# Refining a minibinder against a Paenibacillus YopX domain protein

The starting design was an 89-residue minibinder that laid its β-strands against a largely acidic face of its target, a YopX protein domain-containing protein from Paenibacillus.

Target sequence: MKIYINNIQRDVDEGYVIDFVSSYGVGVATYIGEKPAPNKECFVEVDIEGVLRWGEDIEKCSAKLYKIEKLGNLIWIYGTLESLDEDGYAILRIGESIVSLETSGQNFPIGSNIKVKSSNVKLYDVGY

Starting binder sequence: GYIKLKIKADPEKGTYRVSVLAVERGRAANITAEGKLPNPSKVLEELDVKFPRFNEESLEKVREIIKVYDPEAAEEIVEKLEKIREEFQ

Predicted complex (target, then binder):
Amino acid sequence: MKIYINNIQRDVDEGYVIDFVSSYGVGVATYIGEKPAPNKECFVEVDIEGVLRWGEDIEKCSAKLYKIEKLGNLIWIYGTLESLDEDGYAILRIGESIVSLETSGQNFPIGSNIKVKSSNVKLYDVGY
Amino acid sequence: GYIKLKIKADPEKGTYRVSVLAVERGRAANITAEGKLPNPSKVLEELDVKFPRFNEESLEKVREIIKVYDPEAAEEIVEKLEKIREEFQ
């Protein structure tokens, strides 16, 4: 995912909590590793850490949307359920990008439009 | 890119299950394997590990971890991951 880092909020043990802009909207996440340059474009891969519960953290969406919304330190990510394995690893498709999820409970059908809430989003540098 | 690796083992049944998620440049692949443990008393029942890059170094670490549970599965999974990595470039 291409992002623009607006601001580095604070340092944490694993990296940096940042505010970012993407073509899908604005978000907040932990950038893993070395301090990124603020006010610069970069390419990241997106993971939601922690176990997400179907019907609670993951809800059905009535429309096909590719969107990120920020509500303080909580974000909603809108996309389509692209894949799910027997162990609860899921892929959320958001346009040309994907978000990896770890899930628990009664899943929705593959191809469902969904929205996912989290305050625990991790960003990994692509390493070009 | 990154790799997520989950392993669950049941020492009483002598079985294991491996799930690998590989992600690179908006593409993803899931690989699963299951089988019998040769040495049930020497394995962790649950393992959940993330590798911050989908590269050769990460694949070697994945190999060494899965090898503790099933050496043949480790080779097969890493071979699949290597092919997926080439495909994803």
């Amino acid at each position: 995912m291409k992002i623009y880092i607006n601001n580095i909020q604070r340092d944490v043990d694993e990296g940096y909590v940042i505010d970012f802009v993407s073509s899908y909207g604005v978000g907040v996440a932990t950038y893993i590793g070395e301090k990124p340059a603020p006010n610069k474009e970069c390419f990241v891969e997106v993971d939601i850490e922690g176990v997400l519960r179907w019907g609670e953290d993951i809800e059905k969406c009535s429309a096909k949307l590719y969107k990120i919304e920020k509500l303080g330190n909580l974000i909603w990510i809108y996309g389509t359920l692209e894949s799910l394995d027997e162990d609860g690893y899921a892929i959320l498709r958001i346009g040309e990008s994907i978000v990896s999820l770890e899930t628990s409970g009664q899943n929705f059908p593959i191809g469902s439009n969904i929205k996912v809430k989290s305050s625990n989003v991790k960003l990994y540098d692509v390493g070009y | 890119g990154y790799i997520k690796l989950k392993i669950k083992a049941d020492p009483e049944k002598g079985t294991y299950r491996v799930s690998v998620l590989a992600v690179e440049r908006g593409r993803a692949a899931n690989i699963t394997a299951e089988g019998k443990l040769p040495n049930p008393s020497k394995v962790l029942e649950e393992l959940d590990v993330k590798f911050p890059r989908f590269n050769e170094e990460s694949l070697e670490k994945v190999r060494e971890i899965i090898k503790v549970y099933d050496p043949e599965a480790a080779e097969e999974i890493v071979e699949k991951l290597e092919k997926i990595r080439e495909e994803f470039q």

Binder Tyr2 rested among target Glu45, Asp47, Ser100 and Tyr124, while binder Leu21 covered target Tyr89 and Ile91. Around them, binder Lys4, Lys6, Arg17 and Lys50 formed salt bridges with target carboxylates.

All structures and effects described here were computed, and none was confirmed by experiment. Each mutant was made from the reference, meaning the best design up to that point.

## 1. Ser19 to Glu and Ala28 to Glu

Binder Ser19 hydrogen-bonded to target Asp85 and Asp87, and binder Ala28 lay against target Ile91. With both mutations included, the binder was predicted to underperform the reference. No reliable placement emerged, plausibly because one new carboxylate faced acidic residues and the other a hydrophobic one.

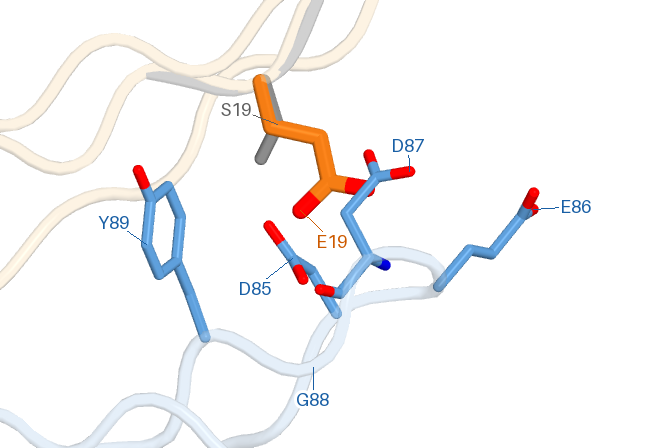
Ser19 to Glu, overlaid on the earlier pose near target Asp85, Asp87 and Tyr89, with the old side chain gray, the new one orange and target residues blue. Each close-up shows one of several predicted models, with close polar atoms joined by dashes; only those that persist from model to model count as bonds in the text.

## 2. Gly26 to Asp

Gly26, in a binder loop, only grazed target Arg93 and Ile98. The mutation left the predicted hold tighter, and this mutant became the reference. The backbone of Asp26 now hydrogen-bonded to target Arg93, suggesting that replacing flexible glycine had steadied the loop.

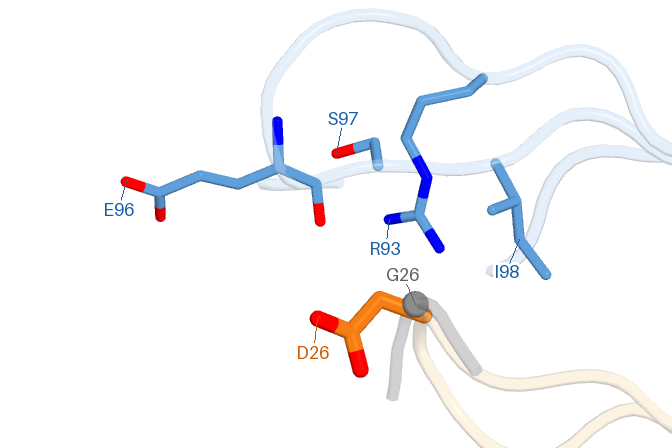
Gly26 to Asp beside target Arg93, Glu96 and Ile98.

## 3. Tyr2 to Gly and Arg27 to Lys

Binder Tyr2 leaned on target Glu45 and hydrogen-bonded to Ser100, while binder Arg27 brushed target Ile98. Owing to these mutations, the modelled complex weakened. Its arrangement became uncertain, and losing the ring seems a likelier cause than exchanging similar charges, though neither was tested alone.

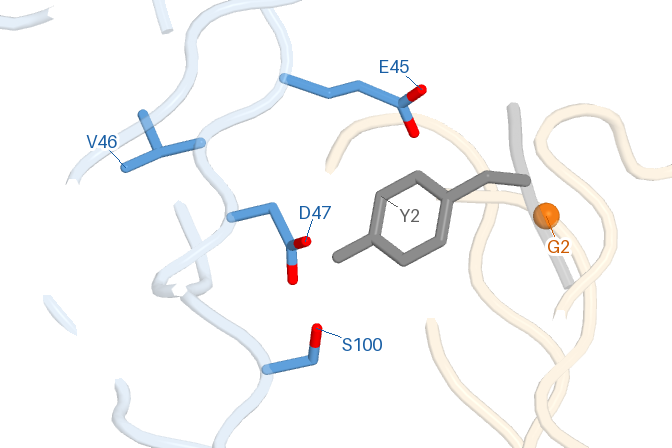
Tyr2 to Gly beside target Glu45, Asp47 and Ser100.

## 4. Gly1 to Trp and Val23 to Asp

The backbone of binder Gly1 hydrogen-bonded to target Glu45, and binder Val23 skimmed target Glu45, Ile98 and Ser100. As long as it carried this pair, the binder was expected to fall far short of the reference. It could not be positioned with confidence. Tryptophan may have crowded the terminus, or aspartate may have repelled target Glu45.

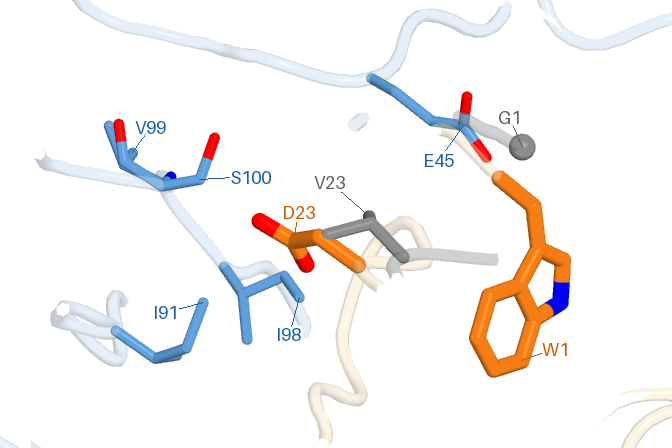
Gly1 to Trp and Val23 to Asp, overlaid on the earlier pose near target Glu45, Ile98 and Ser100.

## 5. Lys4 to His and Arg25 to Tyr

Binder Lys4 formed a salt bridge with target Asp47 and lay on Tyr89, while binder Arg25 hydrogen-bonded to target Tyr128. The mutations left the computed grip looser. His4 hydrogen-bonded to target Tyr89, and Tyr25 settled against target Phe43 and Val126. Those contacts apparently could not make up for the missing salt bridge and the hydrogen bonds lost at binder Lys6 and Ser19.

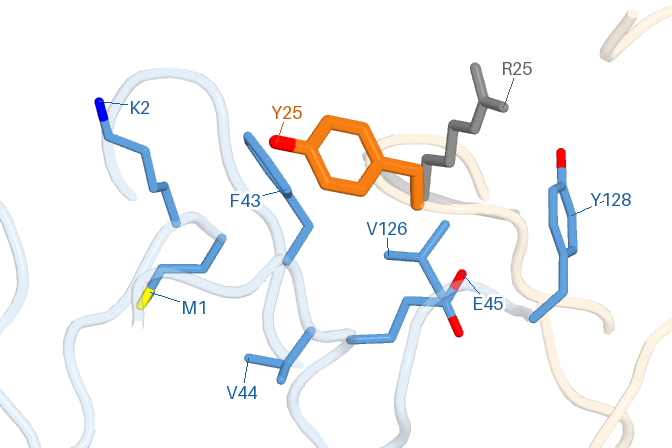
Arg25 to Tyr beside target Phe43, Val126 and Tyr128.

## 6. Asn30 to Lys

Asn30, on the binder's third strand, hydrogen-bonded to target Asp85. With lysine there, the complex was predicted to weaken. Lys30 gained salt bridges to target Asp85 and Asp87, but binder Ser19 shifted its bonding and binder Leu21 lost target Tyr89. The long side chain probably disturbed its neighbors more than its charge helped.

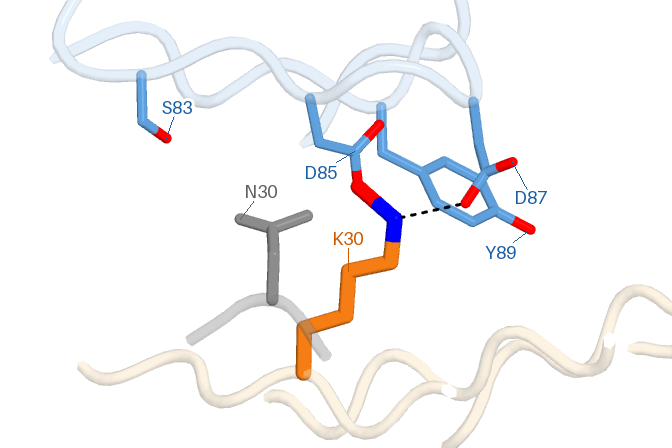
Asn30 to Lys beside target Asp85, Asp87 and Tyr89.

## 7. Asp26 to Tyr

Binder Asp26 held target Arg93 through a backbone hydrogen bond. With tyrosine in its place, the binder was predicted to trail the reference. Tyr26 lost that bond and made only glancing contact, and binder Leu21 came off target Ile91. A bulky ring seems to suit this loop poorly.

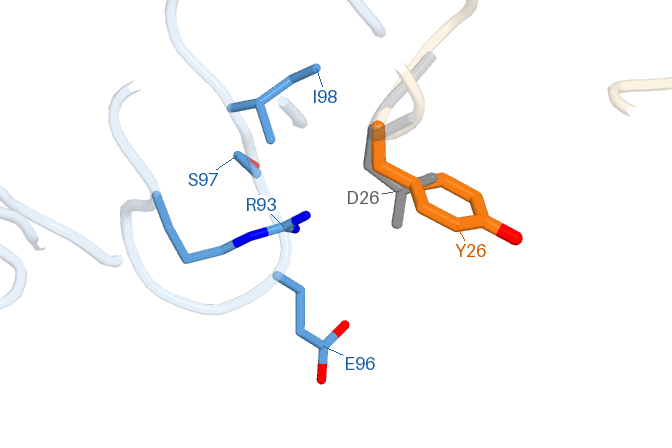
Asp26 to Tyr beside target Arg93, Glu96 and Ile98.

## 8. Lys4 to Arg

Lys4, on the binder's first strand, sat between target Asp47 and Tyr89. The mutation left the modelled hold far looser. No dependable pose remained to explain why, but since the charge was conserved, the site may not accommodate arginine's broad guanidinium group.

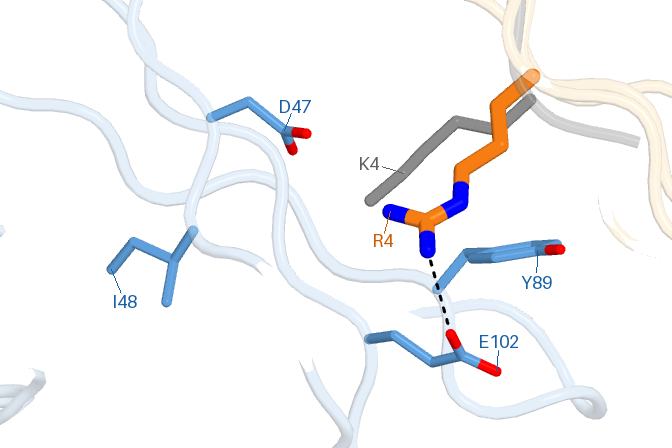
Lys4 to Arg beside target Asp47, Tyr89 and Glu102.

## 9. Tyr2 to Phe and Glu24 to Met

Binder Tyr2 touched target Glu45 and hydrogen-bonded to Ser100, while binder Glu24 held a like charge near target Glu45. Owing to the pair, the predicted complex strengthened greatly, giving a new reference. Phe2 nestled against target Glu45, Val46, Asp47, Ser100 and Tyr124. Met24 scarcely reached target Glu45, on which binder Val23 now rested. Closer ring packing, relief of repulsion or both could account for the gain.

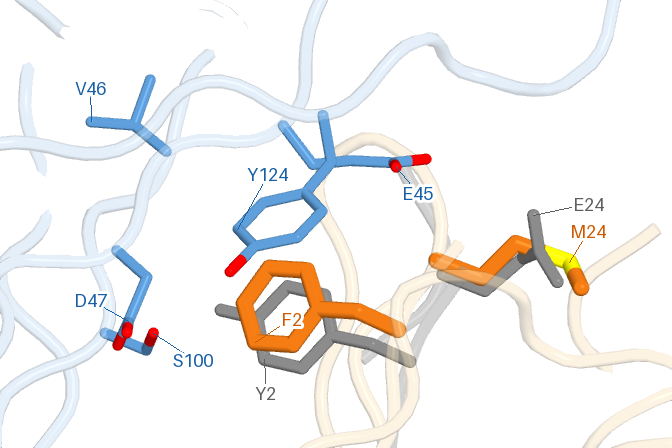
Tyr2 to Phe and Glu24 to Met beside target Glu45, Ser100 and Tyr124.

## 10. Asp26 to Gly and Arg53 to Pro

Binder Asp26 still bonded to target Arg93, whereas binder Arg53 had no lasting contact. As long as these mutations were present, predicted binding fell below the reference. Pro53 reached target Tyr128, but the backbone bond from position 26 vanished, consistent with glycine loosening the loop again.

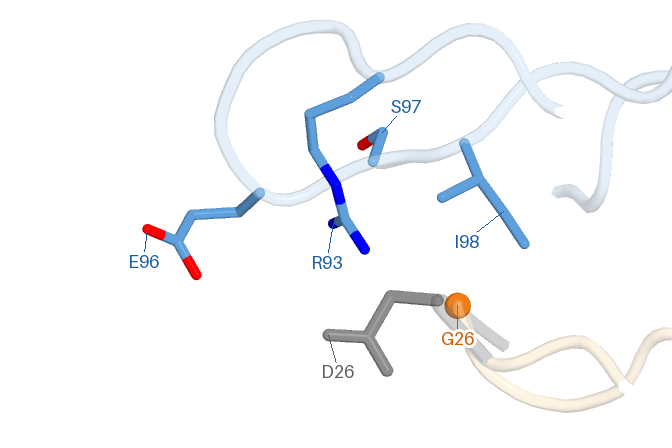
Asp26 to Gly beside target Arg93 and Ile98.

## 11. Asn30 to Thr

Binder Asn30 both touched and hydrogen-bonded to target Asp85. Threonine left the computed hold about as it was, and the reference stood. Thr30 lay against target Asp85 and Tyr89 without the hydrogen bond, so compactness may matter more here than that bond.

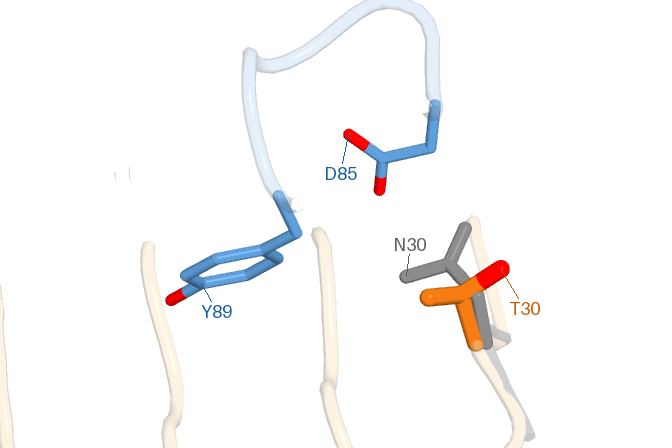
Asn30 to Thr beside target Asp85 and Tyr89.

## 12. Phe2 to His and Lys50 to Met

Binder Phe2 filled the site around target Glu45 and Ser100, while binder Lys50 formed salt bridges with target Asp47 and Glu49 and contacted Tyr124. After both mutations, the modelled complex stayed about as strong as before, and neither was kept. His2 hydrogen-bonded to target Glu45 and Ser100, and Met50 lay along target Asp47 and Tyr124. New polar contacts may have offset the lost salt bridges.

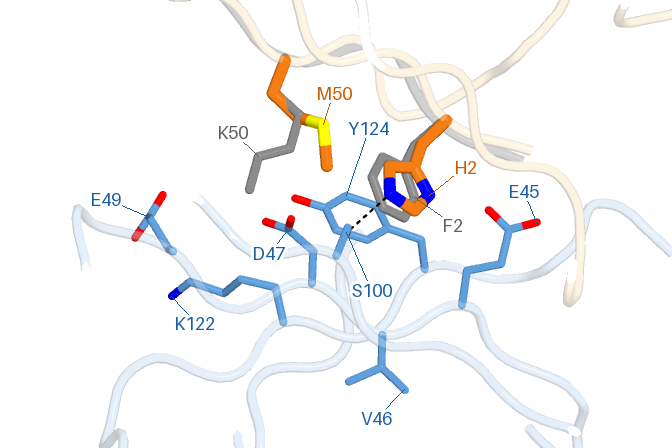
Phe2 to His and Lys50 to Met beside target Glu45, Asp47, Ser100 and Tyr124.

## 13. Lys6 to Leu and Arg17 to Asn

Binder Lys6 paired with target Glu102 and bonded to the backbone of Asp87, while binder Arg17 paired with target Glu86 and Asp87. Carrying these mutations, the binder was expected to bind far more weakly than the reference. Leu6 merely rested on target Asp87, and Asn17 made no stable contact. Losing charge pairing with this acidic patch was the likely cause.

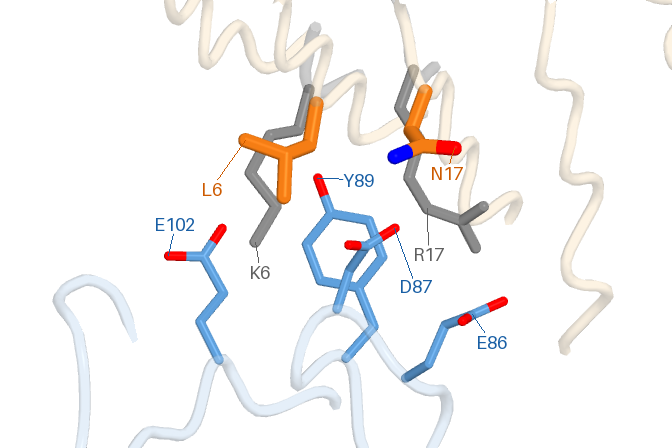
Lys6 to Leu and Arg17 to Asn beside target Glu86, Asp87 and Glu102.

## 14. Asp26 to Asn and Arg27 to Thr

Binder Asp26 bonded to target Arg93, and binder Arg27 lightly touched target Ile98. The pair left the predicted grip essentially unchanged and was not carried forward. Asn26 instead hydrogen-bonded to the backbone of target Glu96 and touched Ser97, while Thr27 stayed peripheral. Position 26 thus seems to favor a small polar residue, charged or not.

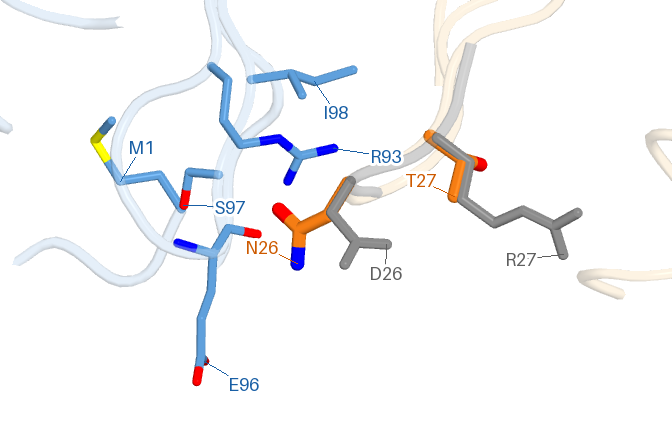
Asp26 to Asn and Arg27 to Thr beside target Arg93, Glu96, Ser97 and Ile98.

## 15. Val23 to Gln and Lys50 to Arg

Binder Val23 rested on target Glu45, and binder Lys50 engaged target Asp47, Glu49 and Tyr124. Because of these mutations, the computed complex weakened. Gln23 moved to target Ile98, while Arg50 paired with target Asp47 and Glu102 but left Tyr124. Lost packing at either position could be responsible.

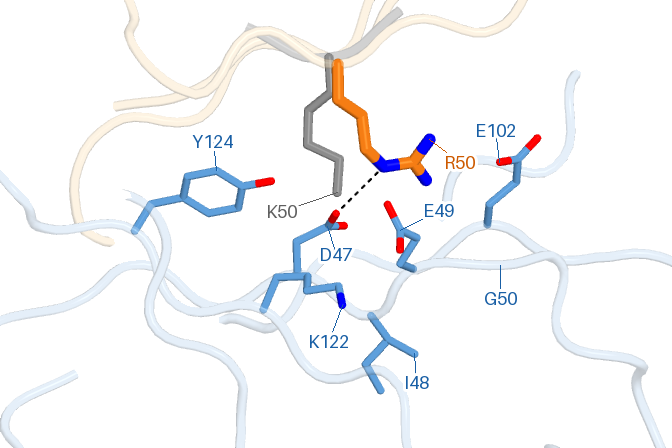
Lys50 to Arg beside target Asp47, Glu49, Glu102 and Tyr124.

## 16. Leu44 to Glu and Asp48 to His

Binder Leu44 had no persistent target contact, and binder Asp48 sat near the like charge of target Glu102. With both mutations included, the binder was predicted to outbind the reference, and so replaced it. Glu44 stayed clear of the target, and His48 only grazed Glu102. Removing repulsion is the simplest explanation, although the mutations were never separated.

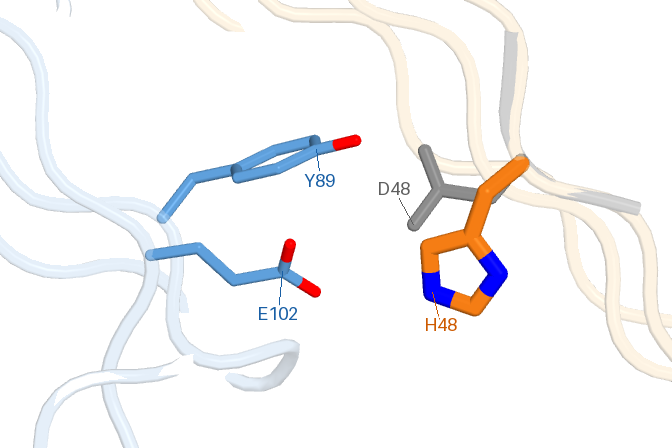
Asp48 to His beside target Tyr89 and Glu102.

## 17. Glu45 to Asp

The binder's own Glu45 lay in a loop without regular target contact. Shortening it left the modelled hold much as it was, so the reference remained. Asp45 also found no partner, as might be expected away from the interface.

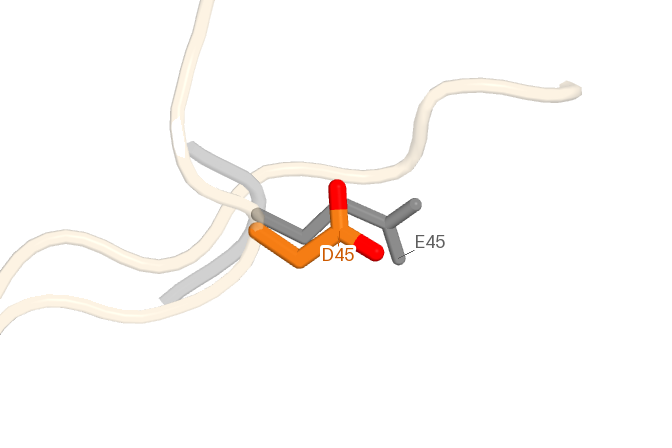
Binder Glu45 to Asp, with no target residue near enough to draw.

## 18. Leu5 to Trp and Leu21 to Met

Binder Leu5 brushed target Tyr89, and binder Leu21 covered target Tyr89 and Ile91. With these mutations, the complex kept roughly its predicted strength, and they were not adopted. The backbone of Trp5 hydrogen-bonded to target Tyr89. Met21 preserved leucine's contacts, suggesting that either hydrophobic side chain can serve.

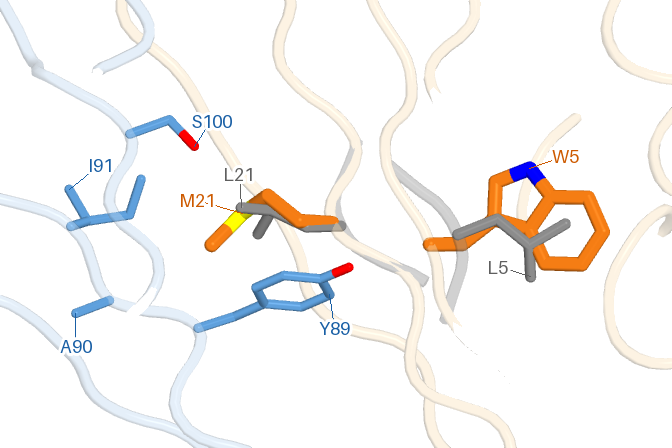
Leu5 to Trp and Leu21 to Met beside target Tyr89 and Ile91.

## What this target wants from a binder

The best design was mutant 16, predicted to bind far better than the start, with a confidently modelled interface. It carried Gly26 to Asp, Tyr2 to Phe, Glu24 to Met, Leu44 to Glu and Asp48 to His.

Final binder sequence: GFIKLKIKADPEKGTYRVSVLAVMRDRAANITAEGKLPNPSKVEEELHVKFPRFNEESLEKVREIIKVYDPEAAEEIVEKLEKIREEFQ

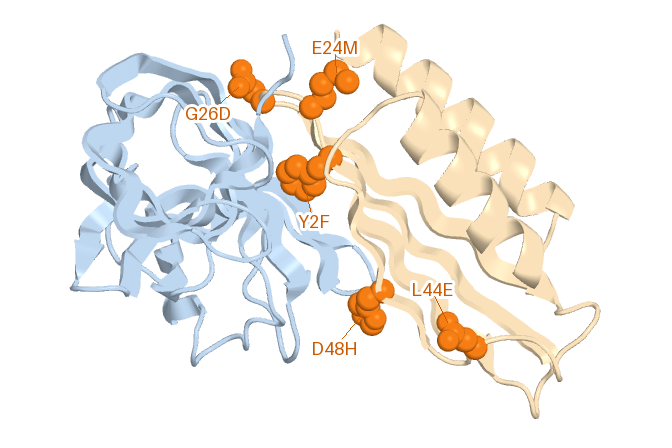
The whole final complex, with the target pale blue, the binder pale orange and side chains that differ from the start as orange spheres.

The predictions favor a binder that meets the target's carboxylates with well-fitted positive charges: lysine specifically at position 4 for target Asp47, and Lys6 and Arg17 for target Glu102, Glu86 and Asp87. They also favor packing from a ring at binder position 2, a hydrophobic residue at 21 over target Tyr89 and Ile91, valine at 23, and a side chain at 50 that stays against target Tyr124. Small polar residues suit binder positions 19, 26 and 30.

The predictions argue against glycine or a bulky ring at binder position 26, arginine at 4 and lysine at 30. On the evidence of paired mutations, they also favor keeping acidic side chains away from binder positions 19, 23, 24 and 48, which face target carboxylates, and from position 28, which faces target Ile91.